Engineer: The target is dihydroneopterin aldolase from Nitrosomonas, and the site is a helical patch with neighbouring loops.

Target sequence: MDIIFLEAFRIKTLIGIYPWEKKIPQTIELNLEIGLPSKHDYLTDQIEDTLDYAQIVERIRAMLAEQHFSLLETLTENIAQMILTEFQSPWVKVNAAKLDVLDGVRKLGITIERGKRGQPHFS

Starting nanobody: QVQLQESGGGLVQAGGSLRLSCAASGSIISSGNNGWYRQAPGKEREFVAAITYEDYINYADSVKGRFTISRDNAKNTVYLQMNSLKPEDTAVYYCAVRDLDGDSSLYWGQGTQVTVSS

Backbone model:
Amino acid sequence: MDIIFLEAFRIKTLIGIYPWEKKIPQTIELNLEIGLPSKHDYLTDQIEDTLDYAQIVERIRAMLAEQHFSLLETLTENIAQMILTEFQSPWVKVNAAKLDVLDGVRKLGITIERGKRGQPHFS
Amino acid sequence: QVQLQESGGGLVQAGGSLRLSCAASGSIISSGNNGWYRQAPGKEREFVAAITYEDYINYADSVKGRFTISRDNAKNTVYLQMNSLKPEDTAVYYCAVRDLDGDSSLYWGQGTQVTVSS
């Protein structure tokens, strides 16, 4: 399975359970791995034959602008499910981290994996 | 040779209801991610609703509260109940299945027309 990846995608959003976190945006860092359909589709050189990662980025920006999450777990789950459903990806891995939130801890986050990767080869 | 067949489209007045069905050959509905997409004339195809193989359900904002997706694994069928229909819901509705048990093939139906008159 071929993978599109987004590294170090930083975005400001309201995230957290504390009252101040509901009012002051924090920068989170996203790292995404997104499964693709069959790779022979690339030979047509058509956008319809692959995932439009620019639209995925724009959809993530829209989601986090319109909806504010208390938990990173919920934020990552919503991103994963959006990619699997709206973009029809067979598999996704989402890492989201808050930066510099604890003394001596540079990143605090979660990684989730959804869908199926490494399907058996069929003749 | 997975085949998807949509049915249940037609002409309905605004405020009315329709139920779309998508029947698949084999057991692909239970092992895949199932979705409904629509395309109005002159517009790009857009997401409507989906149910994943783990039963996560997602809707486009424009249909939340009006449309309901469900599936019947025994009948290998996905449904879209469309209530409170509006003229802007007029489109060809396509069923799609991402098969997660194989090579991740994406299957599309041929579409069913939904026309909502004012």

Analyst: Every structure and binding change here is predicted rather than measured. The nanobody, our first template, sets its framework against target Thr85, Glu86 and Gln88, while CDR3 reaches target Pro90 and Lys116.

Engineer: The first swap is Ser104Phe in CDR3, where serine rests against target Pro90. What happens to affinity?

Analyst: Predicted affinity rises. Phenylalanine keeps that contact and adds target Met1, Lys116 and Gly118, probably because its ring spans surface that serine cannot reach. It joins the template.

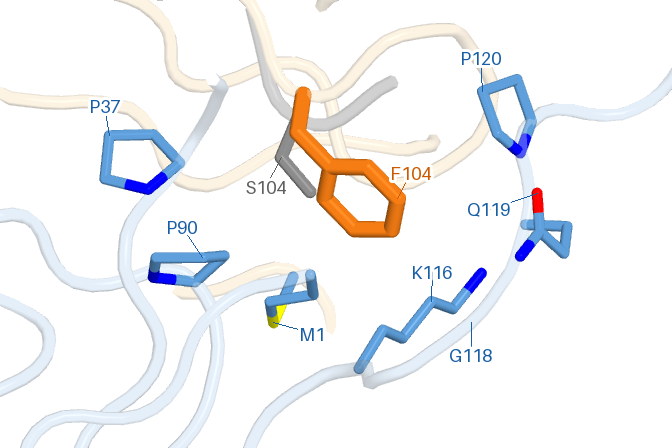
Ser104Phe, old side chain gray and new orange, with target residues including Met1, Pro90, Lys116 and Gly118 in blue. Throughout, dashed lines are the polar contacts of just the one model drawn; the text follows the consensus of the predictions, so the two can differ.

Engineer: In CDR2, Thr52 grazes target Gln81 and Thr85, and Tyr53 leans on target Lys116. Up, down or flat for Thr52Ser+Tyr53Leu?

Analyst: Predicted binding goes far down. Ser52 hydrogen-bonds to target Gln81, but Leu53 hardly reaches Lys116. Despite gains elsewhere, the framework loses packing against target Thr85 and Gln88, suggesting a shifted fit. The template stays.

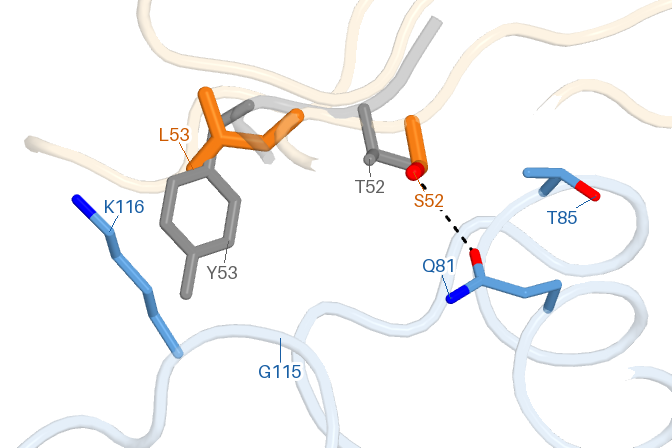
Thr52Ser+Tyr53Leu beside target Gln81, Thr85, Gly115 and Lys116.

Engineer: Asp103 in CDR3 has no stable target contact. Is Asp103Gly an improvement?

Analyst: No, it's predicted to be on par, so aspartate stays. Glycine finds no partner either, which may explain the indifference.

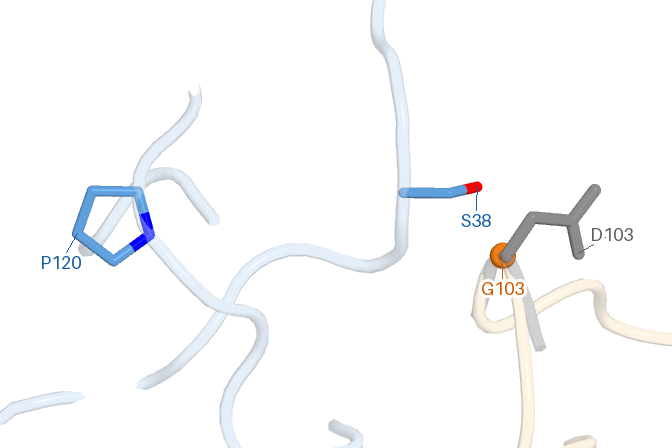
Asp103Gly with target Ser38 and Pro120.

Engineer: Thr52Gln+Asp103Ser revisits that lightly touching threonine and unengaged aspartate. Does it retain less affinity?

Analyst: Yes, far less in the prediction, with no reliable placement on the target. Glutamine may fit poorly by the helix, but this round cannot separate the swaps.

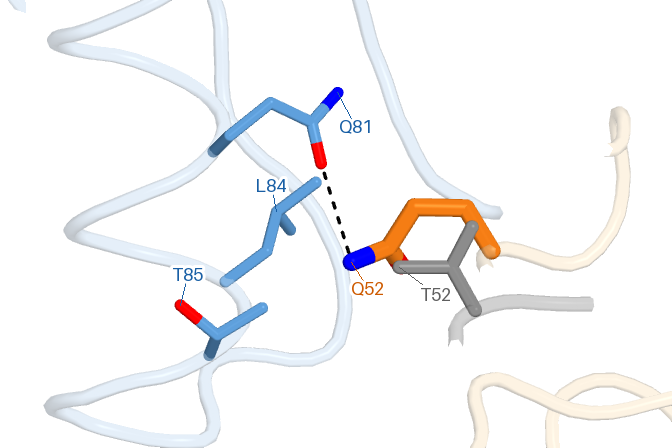
Thr52Gln with target Gln81, Leu84 and Thr85.

Engineer: In CDR3, Leu100 and Phe104 both touch target Pro90 and Lys116. Keep, cut or indifferent on Leu100Ile+Phe104Trp?

Analyst: Cut; modelled binding worsens. Ile100 keeps leucine's partners, Trp104 trades target Lys116 for Arg117, and framework Trp108 leaves target Gln88. Both swaps stay hydrophobic, so shape probably matters.

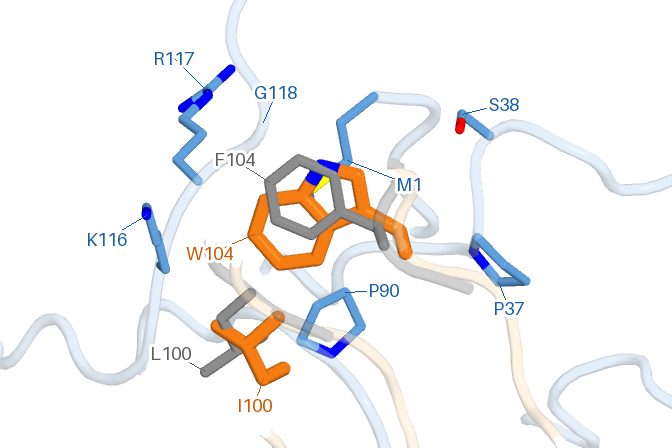
Leu100Ile+Phe104Trp with target Met1, Pro90, Lys116 and Arg117.

Engineer: Asn33 in CDR1 just brushes target Leu84 and Ser89. What does Asn33Ser do to affinity?

Analyst: Computed affinity falls sharply, and no dependable bound arrangement emerges. Such light contacts don't explain that; asparagine may support the binder's loop shape.

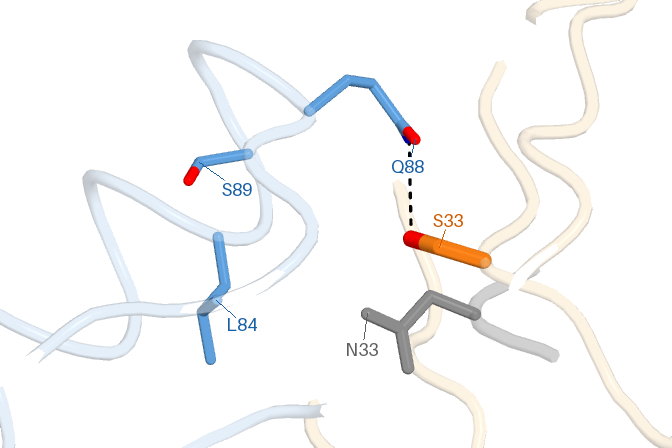
Asn33Ser near target Leu84, Gln88 and Ser89.

Engineer: Neither Glu54 in CDR2 nor Gly102 in CDR3 steadily touches the target. Up, down or flat for Glu54Asp+Gly102Asp?

Analyst: Up, by prediction, and both enter the template. Neither new aspartate makes a lasting contact, but binder Asp103 gains a salt bridge to target Lys39. The benefit may be indirect, through loop positioning.

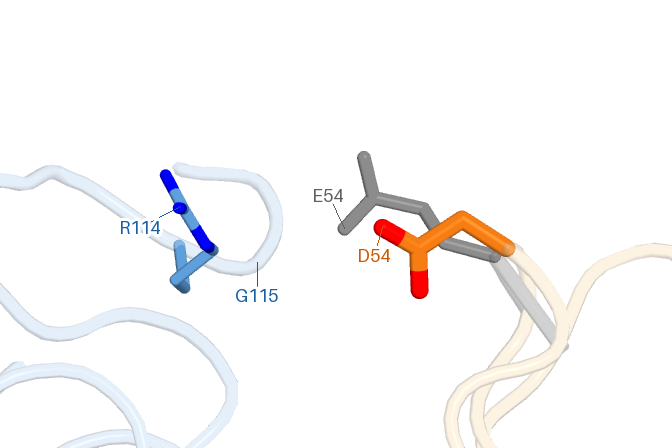
Glu54Asp with target Arg114 and Gly115.

Engineer: Binder Tyr53 now lies against target Gly115 and Lys116, hydrogen-bonding to the Gly115 backbone, while CDR3's Leu106 meets target Gln88. Is Tyr53Phe+Leu106Thr an improvement?

Analyst: No, it's a large predicted step backward. Phe53 still packs but lacks the bonding hydroxyl, Thr106 scarcely reaches Gln88, and binder Phe104 loses target Lys116. Either swap could be responsible.

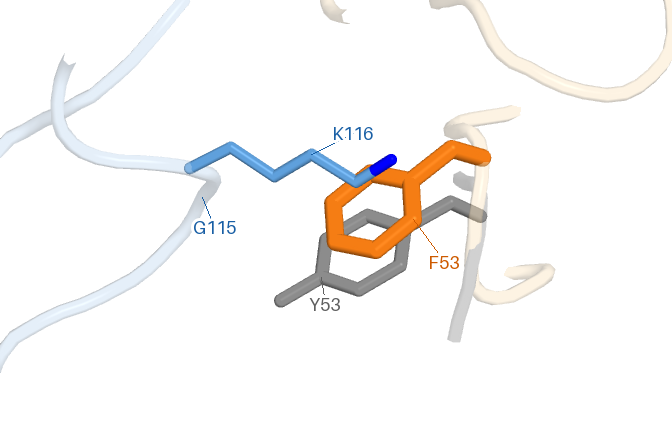
Tyr53Phe beside target Gly115 and Lys116.

Engineer: Arg98 in CDR3 contacts target Pro37 and Pro90 and hydrogen-bonds to the target's Gln88 backbone. Does Arg98Asp retain less affinity?

Analyst: Yes, much less is expected, and the binder's position becomes uncertain. Aspartate is short and cannot donate that hydrogen bond, so it probably forfeits both bonding and packing.

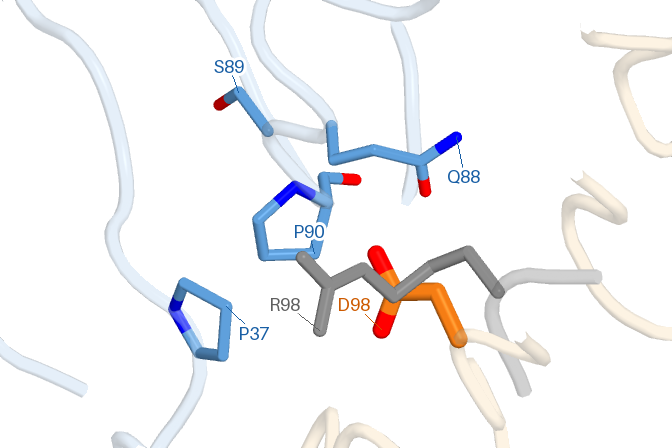
Arg98Asp with target Pro37, Gln88, Ser89 and Pro90.

Engineer: CDR2's Tyr56 rests on target Glu77 and Gln81, and CDR3's Asp101 forms a salt bridge with target Lys116. Your call on Tyr56Ile+Asp101Glu?

Analyst: Cut; predicted binding worsens. Ile56 keeps only Gln81, while Glu101 loses the bridge and skims target His121. Binder Tyr53 also leaves target Gly115. Reduced coverage of the helix may contribute, though neither swap is isolated.

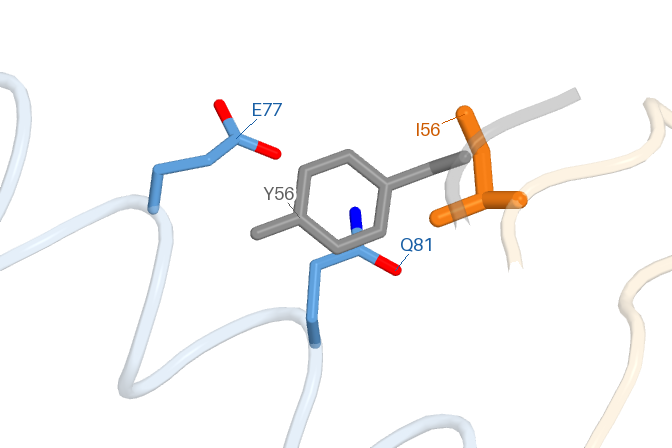
Tyr56Ile beside target Glu77 and Gln81.

Engineer: Binder Phe104 now touches target Met1, Pro90 and Lys116 through Gly118. What happens to affinity with Phe104Gly?

Analyst: It falls steeply in the prediction, leaving no trustworthy complex. Glycine removes the ring and probably loosens the loop, consistent with phenylalanine's advantage over serine.

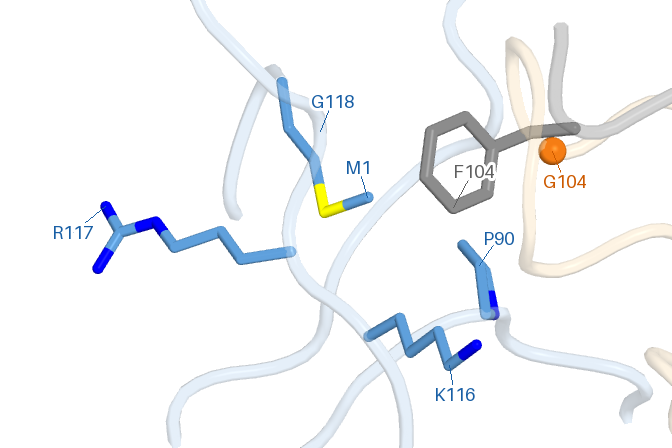
Phe104Gly with target Met1, Pro90, Lys116, Arg117 and Gly118.

Engineer: Asn34 in CDR1 has no steady target partner, and Ser105 in CDR3 grazes target Lys39. Up, down or flat for Asn34Asp+Ser105Arg?

Analyst: Computed binding goes up, so the template takes both. Neither new residue holds a target contact, and the salt bridges from binder Asp101 and Asp103 disappear. The contacts don't explain this gain.

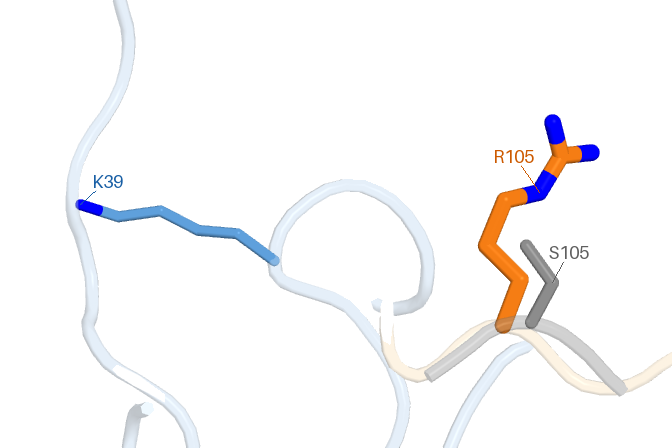
Ser105Arg with target Lys39.

Engineer: Binder Asn33 still brushes target Leu84 and Ser89, and binder Leu100 sits against target Pro90 and Lys116. Is Asn33Val+Leu100Arg an improvement?

Analyst: No, it's predicted to be far worse, without a settled placement. Arginine brings positive charge near target Lys116, but losing binder Asn33 might suffice, as it does with serine.

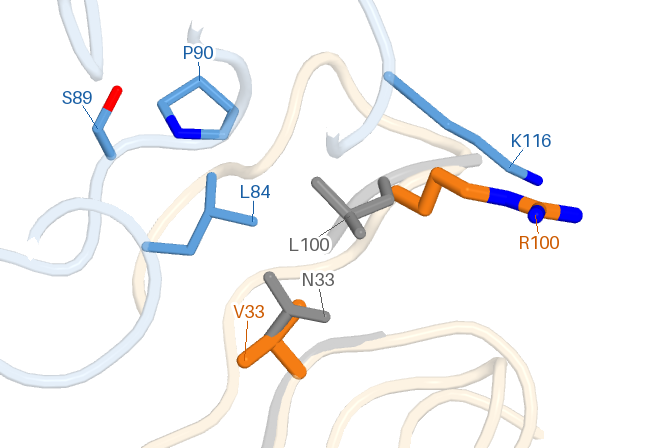
Asn33Val+Leu100Arg laid onto the earlier design's pose, with target Leu84, Ser89, Pro90 and Lys116.

Engineer: Tyr56His+Leu100Ala changes that same leucine and the tyrosine covering target Glu77 and Gln81. Does it retain less affinity?

Analyst: Yes, far less as modelled, and its contacts can't be assigned reliably. Both side chains shrink, so lost packing is plausible at either position.

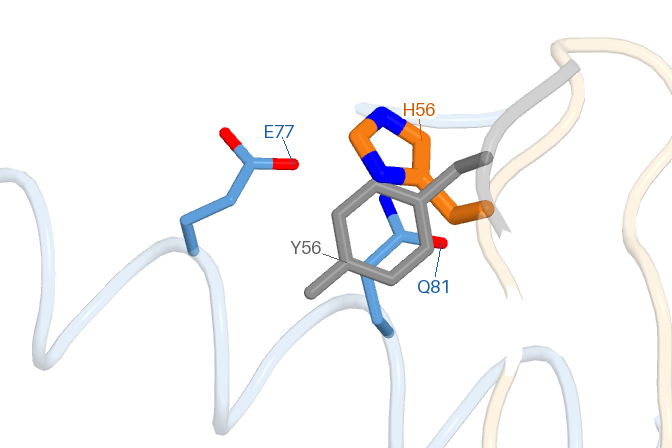
Tyr56His near target Glu77 and Gln81.

Engineer: Asn33Pro+Tyr53Thr replaces the asparagine by target Leu84 and Ser89 and the ring against target Gly115 and Lys116. Keep, cut or indifferent?

Analyst: Cut; predicted binding worsens greatly, with no convincing bound position. Proline may distort CDR1, and threonine may be too short to replace the ring.

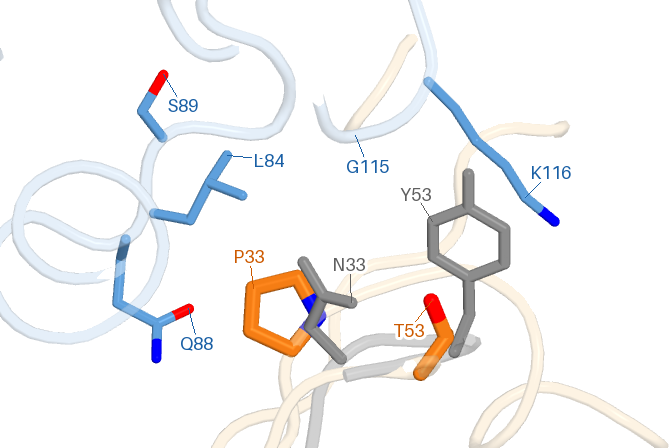
Asn33Pro+Tyr53Thr with target Leu84, Ser89, Gly115 and Lys116.

Engineer: Which design comes out best?

Analyst: The one carrying Asn34Asp+Glu54Asp+Gly102Asp+Ser104Phe+Ser105Arg. Its predicted binding is far better than the start's, with moderate confidence in the interface.

Final sequence: QVQLQESGGGLVQAGGSLRLSCAASGSIISSGNDGWYRQAPGKEREFVAAITYDDYINYADSVKGRFTISRDNAKNTVYLQMNSLKPEDTAVYYCAVRDLDDDFRLYWGQGTQVTVSS

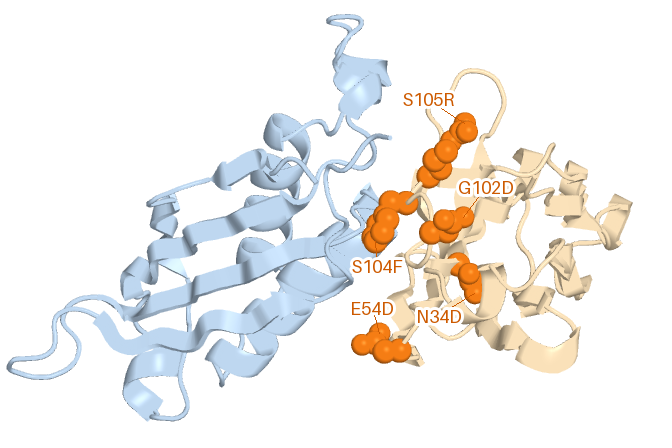
The final complex, target pale blue and binder pale orange, with side chains changed from the start as orange spheres.

Engineer: What does this target want from a binder?

Analyst: The predictions favor nonpolar packing around target Pro90 and Lys116 from binder Phe104 and Leu100, with a long hydrogen-bond donor, Arg98, reaching the target backbone at Pro37 and Gln88. Single swaps support binder Phe104, Arg98 and the lightly touching Asn33. Evidence for its Leu100, Leu106 and aromatic Tyr53 and Tyr56 comes only from paired swaps.

Framework Tyr37, Phe47 and Trp108, with CDR2's Ala50 and Asn58, supply packing and hydrogen bonds around target Thr85, Glu86 and Gln88, though no round varies them. The salt bridges appear dispensable, and some changes outside direct contact help. The predictions favor avoiding shorter packing side chains, an acid at binder position 98, and replacement of Asn33.